# A helical minibinder against Cytophaga arsenate reductase

The starting design is a 77-residue minibinder that rests two helices against arsenate reductase from Cytophaga. All structures and changes in binding described here come from computation, not measurement.

Target: MPNITLFGIKNCDTMQKAFHWLDSKHIAYTFHDFKKGNLTQEDVSFWLKDLTIEEVINKKGTTWKKLSEDEKNAVSNENAAIELILKNPSLVKRPLVQMGKKHVVGFNPEQWDILFS

Starting design: QPASGAEAELLRLFRKYLAYVRRRRRRRRARRRKRGRRTEAEAEEEAAQDRQNRRIFLMLIEKYLREYRQQQLQQQQ

Predicted starting complex, target first:
């Protein structure tokens, strides 16, 4: 099994549910905290080899709603989207789960039961 | 017989995954009957879920094909 990394924010209800689920299944993982770690251009570029920008960016939160219209429109360009994510890591849907080259976004116990069995 | 057990487990995972996808489709149909047309935000979320379901399905197929190839190589002697 490849190493599992969870990207997200520690003090999020959804992240806490994900941690509890993984712990209850005795699944080892590394946590990359957006607020305490340095998210890099290389990290985000690697995600986008597998995921679309629409799968990564949370457009329902206040961080997205506070962006200018120019910033929102530029997101269709990959380099601009990477820059925006690095400046505003809260834009990333969480948890973002990395397993080798493959990714899964969001905590969904039914999918996770299938994926991690 | 470990090989038989591994194949049965992969089939169980496929059935479980198909059941999950069917439940999601039923929920979408039920929501549309009660609320009518979906919003733009709902359409985007459904598309993201569909893309993720396809990725997970391909991961399961890939795992099954690896197990099957290993069994075939062992049987060929």
């Amino acid at each position: 099994m490849p190493n599992i990394t969870l990207f997200g924010i520690k003090n999020c209800d959804t992240m806490q549910k994900a941690f509890h689920w993984l712990d209850s299944k005795h699944i080892a993982y590394t946590f990359h905290d957006f607020k305490k770690g340095n998210l890099t251009q290389e990290d985000v570029s690697f995600w986008l080899k597998d995921l679309t920008i629409e799968e990564v960016i949370n457009k329902k939160g206040t961080t997205w709603k506070k962006l200018s219209e120019d910033e929102k429109n530029a997101v269709s360009n990959e380099n601009a989207a990477i820059e925006l994510i690095l400046k505003n890591p809260s834009l990333v849907k969480r948890p973002l789960v990395q397993m080798g080259k493959k990714h899964v976004v969001g905590f969904n116990p039914e999918q996770w039961d299938i994926l991690f069995s | 017989q470990p090989a038989s057990g591994a194949e049965a487990e992969l089939l169980r995972l496929f059935r479980k995954y198909l059941a999950y996808v069917r439940r999601r489709r039923r929920r979408r149909r039920a929501r549309r009957r009660k609320r009518g047309r979906r919003t733009e935000a709902e359409a985007e979320e459904e598309a993201a879920q569909d893309r993720q379901n396809r990725r997970i399905f391909l991961m399961l197929i890939e795992k099954y094909l690896r197990e099957y190839r290993q069994q075939q190589l062992q049987q060929q002697q």

Binder helix 1 lies along the target's Asn108, Glu110, Gln111 and Ile114. Binder helix 2 runs from the target's Glu55 and Lys59, across the strand holding Lys102 to Val105, to Ile114 and Leu115. Each step edits the incumbent, meaning the best design so far, and is compared with it.

## The edges of helix 2

Step 1 is E44A, and what it does to predicted binding is leave it about as is. Binder Glu44 forms a salt bridge with target Lys59, whereas alanine only grazes target Glu54. A bridge appears between binder Arg27 and target Glu110, so the lost pair may be dispensable or compensated. The starting design remains the incumbent.

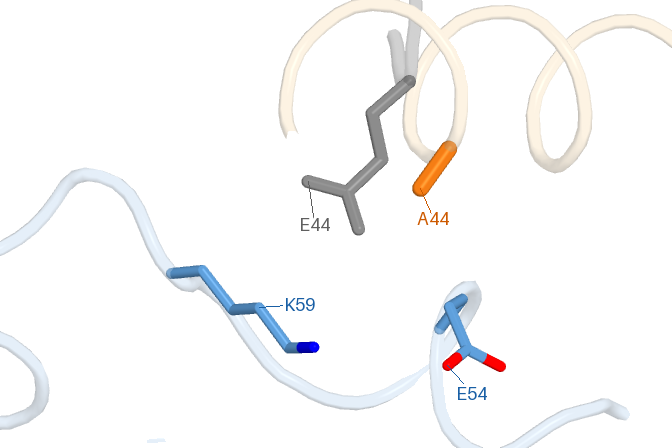
E44A near target Glu54 and Lys59, with the old side chain gray, the new one orange and target residues blue. The close-ups each come from a single predicted structure, whose polar contacts are dashed; the text counts only contacts that most of the models share.

Step 2 pairs E62D with Q72L, and the computed outcome is essentially flat. Binder Glu62 barely reaches target Lys102, and the shorter aspartate has no lasting contact. Binder position 72 stays off the target with either side chain. Neither edit is kept.

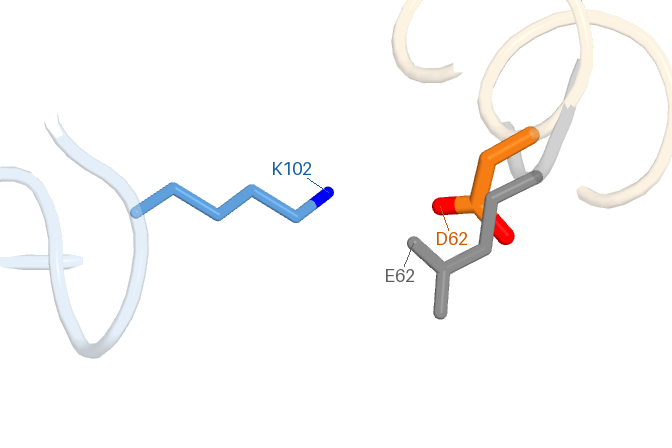
E62D beside target Lys102.

In step 3, E45D has little effect on predicted binding. Binder Glu45 only brushes target Lys60, while aspartate packs against it and forms a salt bridge. The bridge from binder Arg27 to target Glu110 also reappears. Exposed charge pairs often gain little over contact with water, which may apply here. The edit is dropped.

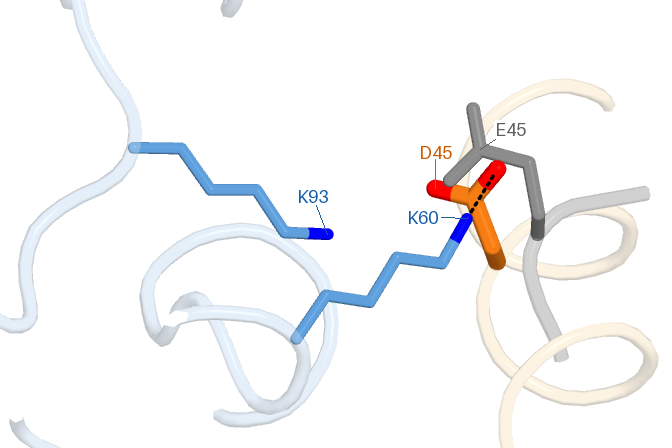
E45D with target Lys60 and Lys93.

## Helix 1 and the strand-facing side of helix 2

Step 4 combines Y20L and L58E, and what they do to predicted binding is strengthen it. Binder Tyr20 hydrogen-bonds to target Asn108 and packs on Asn108, Glu110 and Gln111. Leucine gives up Asn108 but reaches the target's nonpolar Ile114, which binder Tyr17 stops packing against. On helix 2, binder Leu58 has no stable partner, while glutamate forms a salt bridge with target Lys102. Binder Arg55 also gains packing on target Leu51.

Either the new packing or the charge pairing could explain the gain, since the edits are not tested separately. Both enter the incumbent.

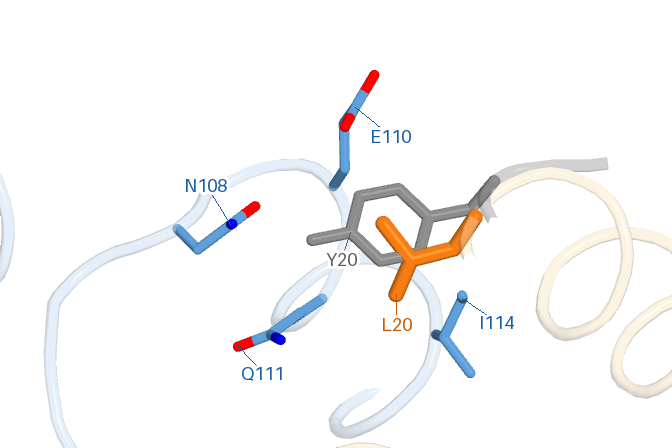
Y20L among target Asn108, Glu110, Gln111 and Ile114.

Step 5 makes R55Q and E58P, and the computed outcome is strongly negative for binding. In the incumbent, binder Arg55 packs on target Leu51, bridges to Glu55 and hydrogen-bonds to the His103 backbone, while binder Glu58 pairs with target Lys102. The variant cannot be placed reliably on the target. Both charges are gone and proline tends to disrupt a helix, so there are several plausible causes. Both edits are discarded.

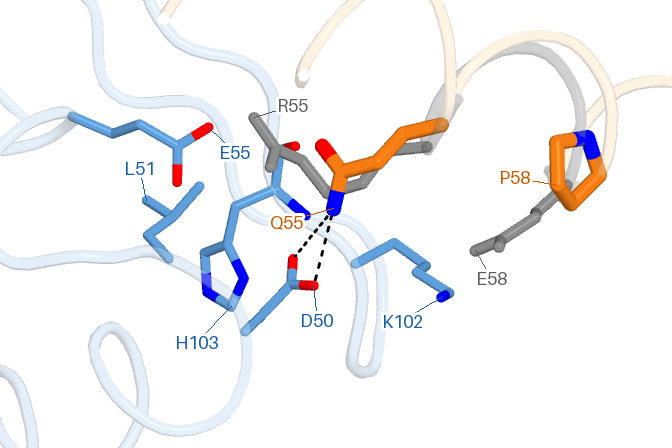
R55Q and E58P with target Asp50, Leu51, Glu55, Lys102 and His103.

## Around the rim

In step 6, K63S weakens predicted binding. Binder Lys63, on helix 2, hydrogen-bonds to the backbone of target Ser117, and serine keeps no regular contact, probably because it is too short. Binder Arg55 also trades its packing on target Leu51 for a salt bridge with Asp50. Lysine stays.

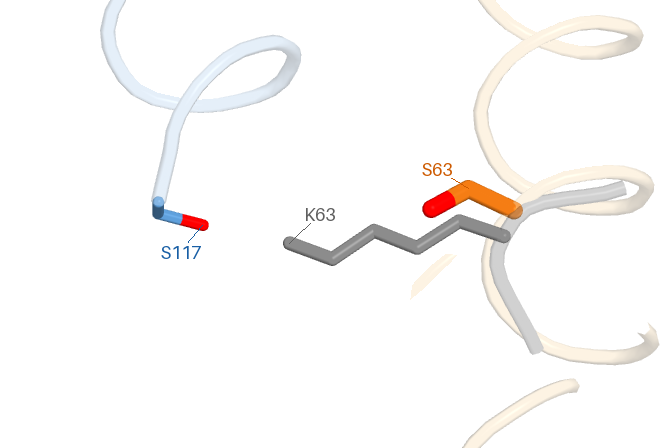
K63S near target Ser117.

Step 7 is A48V, and what it does to modelled binding is strengthen it. Binder Ala48, on helix 2, hardly touches target Glu55, whereas valine packs against both Glu54 and Glu55. Glutamate has a nonpolar stem below its charge, and the larger side chain probably fills space beside these stems. Binder Met59 also gains packing on target His103. The edit joins the incumbent.

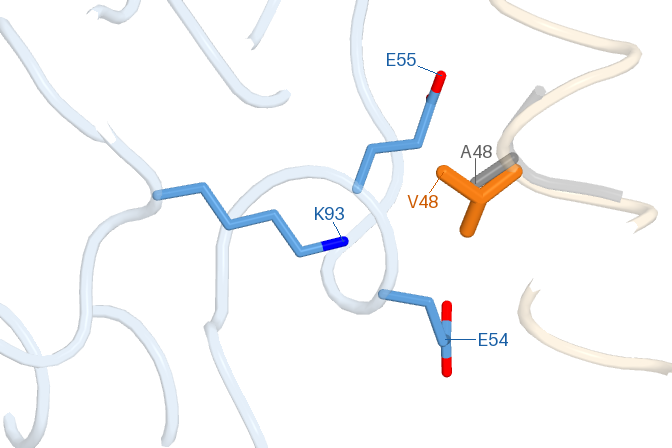
A48V with target Glu54, Glu55 and Lys93.

Step 8 computes R24Q against the incumbent, and the outcome is positive for binding. Binder Arg24, on helix 1, skims target Asn108 and Gln111, and glutamine skims only Gln111. Binder Leu20 loses its packing on that same target residue. These contacts do not explain the gain, but the edit is carried forward.

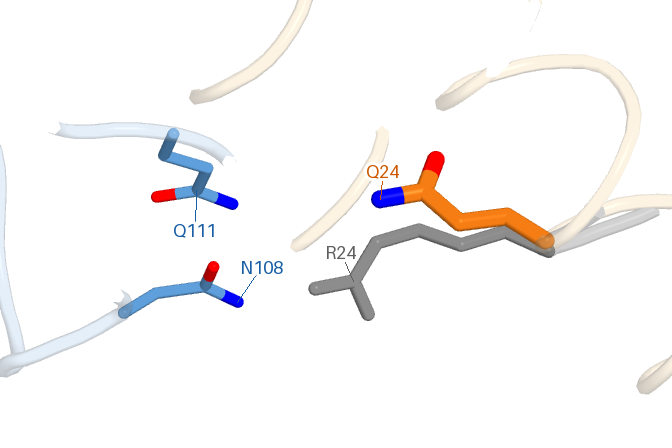
R24Q near target Asn108 and Gln111.

In step 9, Y17I has no clear effect on predicted binding. Isoleucine packs on target Ile114, which binder Tyr17 by now only grazes. The chemistry matches, but the binder's Lys16 and Leu60 also cover Ile114, so more packing may add little. Tyrosine stays.

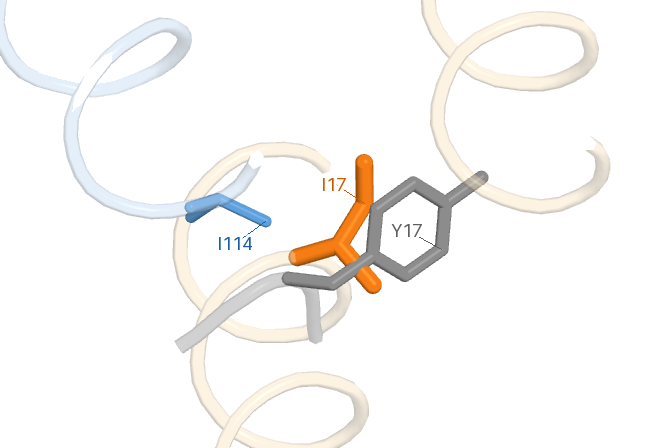
Y17I against target Ile114.

Step 10 tries E62D alone, and it leaves predicted binding much as it is. Shortening binder Glu62 again removes a faint contact with target Lys102, which binder Glu58 now engages. Position 62 appears to contribute little, and the edit is not kept.

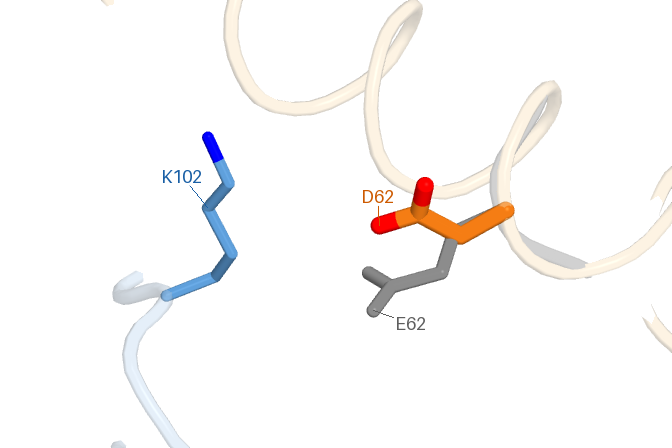
E62D near target Lys102.

For step 11, Q24E, the computed outcome is roughly flat. Both side chains barely meet target Gln111, and binder Gln52 gains packing on target Val105. Since an amide and an acid do equally well, the benefit in step 8 may come from removing arginine's bulk or positive charge. Glutamine stays.

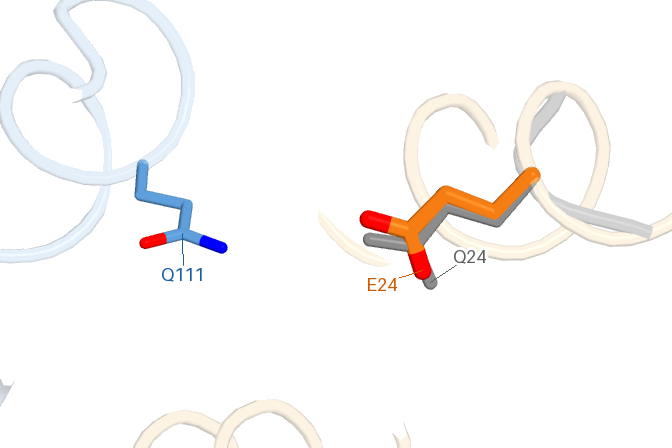
Q24E beside target Gln111.

In step 12, E45D again makes little difference to predicted binding. Binder Asp45 turns a slight touch on target Lys60 into a salt bridge. The same result in two backgrounds suggests that this pair is worth little, and the incumbent is unchanged.

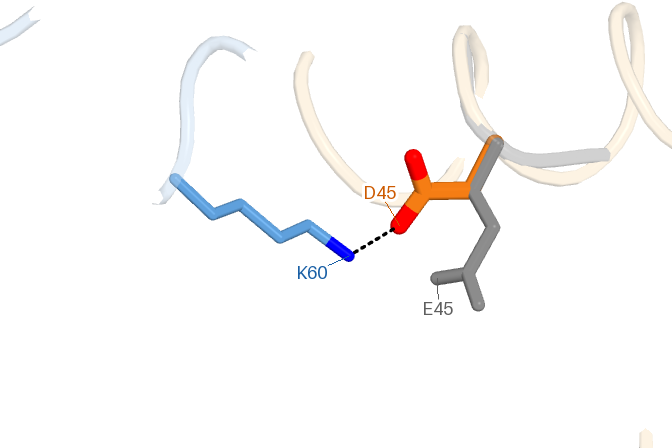
E45D facing target Lys60.

## Along the contact face of helix 2

Step 13 is R55L, and what it does to predicted binding is weaken it. Leucine packs on target Lys102 but gives up arginine's packing on Leu51, salt bridge to Glu55 and hydrogen bond to the His103 backbone. Binder Glu44 also loses contact with target Glu54 and Lys59.

Helix 1 gains contacts, with binder Lys16 bridging to target Asp113 and binder Leu20 packing on target Gln111 and Ile114, but these do not make up the loss. This single edit suggests that the site needs arginine's reach, charge and hydrogen-bond donors. Arginine stays.

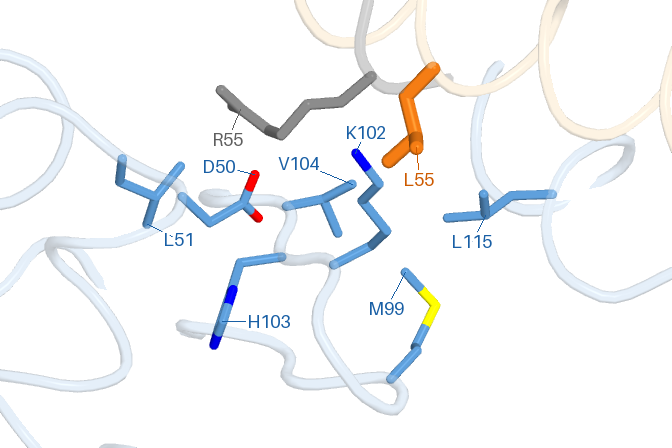
R55L among target Asp50, Leu51, Met99, Lys102, His103, Val104 and Leu115.

For step 14, K63M, the computed outcome is about level with the incumbent. Methionine loses the hydrogen bond to target Ser117 and just reaches target Leu115. Since serine does worse and methionine does not, length may matter more at binder position 63 than charge or that bond. The edit is not adopted.

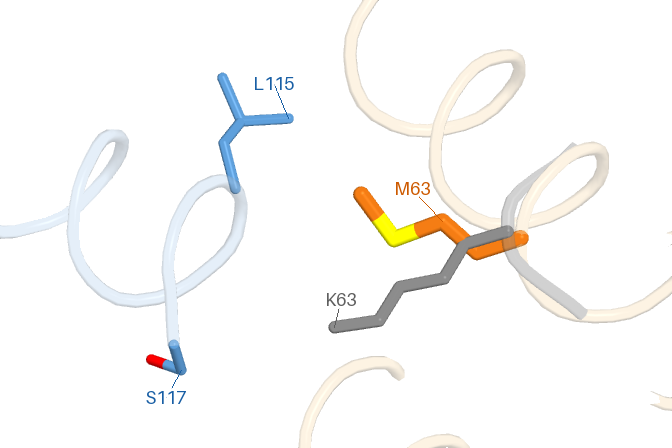
K63M with target Leu115 and Ser117.

In step 15, Q52N and M59I together weaken predicted binding. Binder Asn52 keeps glutamine's packing on target Val104 and its hydrogen bonds to the Val105 backbone and Gln111, and adds packing on Gln111. Binder Met59 lies against target Met99, Lys102, His103, Val104 and Leu115, but isoleucine retains only Lys102. Helix 1 gains the same contacts as in step 13, while binder Glu44 and Val48 lose packing on target Glu54, and the bridge to target Lys59 breaks.

The contacts suggest that a short, branched isoleucine cannot fill the space that flexible methionine does, though neither edit is tested alone. Both are dropped.

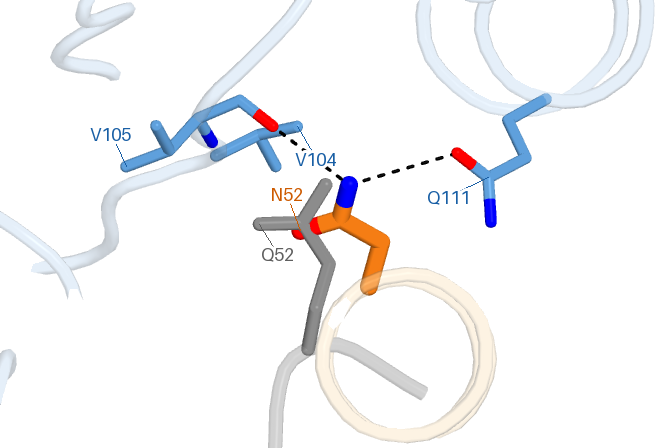
Q52N with target Val104, Val105 and Gln111.

Step 16 makes R55P and I56Q, and what they do to predicted binding is weaken it severely. No dependable bound arrangement emerges. Proline removes binder Arg55 and may distort helix 2, while glutamine puts a polar group where binder Ile56 packs on target Gln111 and Leu115. Their shares of the loss cannot be separated, and neither is kept.

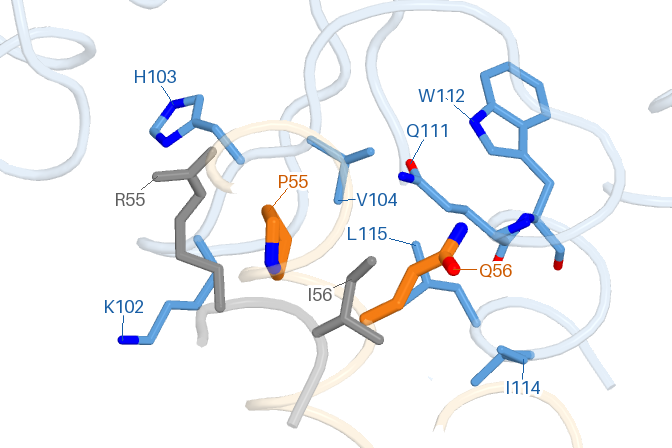
R55P and I56Q laid onto the earlier design's pose, with target Lys102, His103, Val104, Gln111, Trp112, Ile114 and Leu115.

For step 17, V48N, the computed outcome is close to flat. Asparagine still packs on target Glu55 and replaces valine's packing on Glu54 with a hydrogen bond to its backbone. Binder Arg51 loses its salt bridge to target Glu55 and its bond to the Asp50 backbone, while binder Gln52 gains packing on target Val105. Position 48 seems to reward size beyond alanine, whether polar or not. Valine stays.

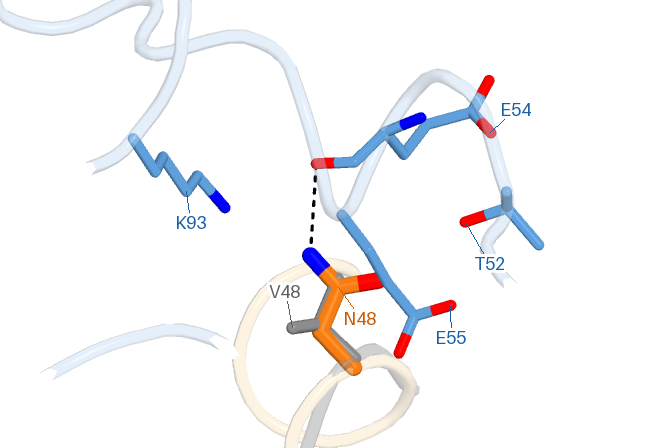
V48N with target Thr52, Glu54, Glu55 and Lys93.

## The whole interface

The best design carries Y20L, R24Q, A48V and L58E. It is predicted to bind far better than the start, and its interface is modelled with confidence.

Final design: QPASGAEAELLRLFRKYLALVRRQRRRRRARRRKRGRRTEAEAEEEAVQDRQNRRIFEMLIEKYLREYRQQQLQQQQ

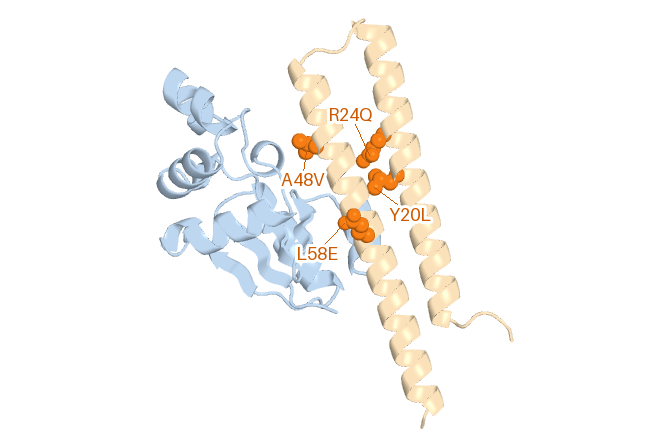
The final complex, with the target pale blue, the binder pale orange and side chains that differ from the start as orange spheres.

The predictions favor an unbroken helix 2 along the target's strand. Binder position 55 has the clearest preference, for an arginine reaching target Glu55 and the His103 backbone. Around it, the best design has an amide at binder position 52 bonding to target Val105 and Gln111, and nonpolar binder residues Ile56, Met59 and Leu60 covering the target's Val104, Ile114 and Leu115 patch. Support for these comes from contacts and paired edits only.

At the binder's rim, the predictions favor valine or asparagine at 48, a long side chain at 63, and glutamine or glutamate over arginine at 24. Leu20 and Glu58 are favored as a pair. Adding a bridge to target Lys60 or more packing on target Ile114 from binder position 17 brings no clear predicted gain. The changes to avoid are replacing binder Arg55, shortening position 63 to serine, shortening positions 52 and 59 together, and probably placing proline within helix 2.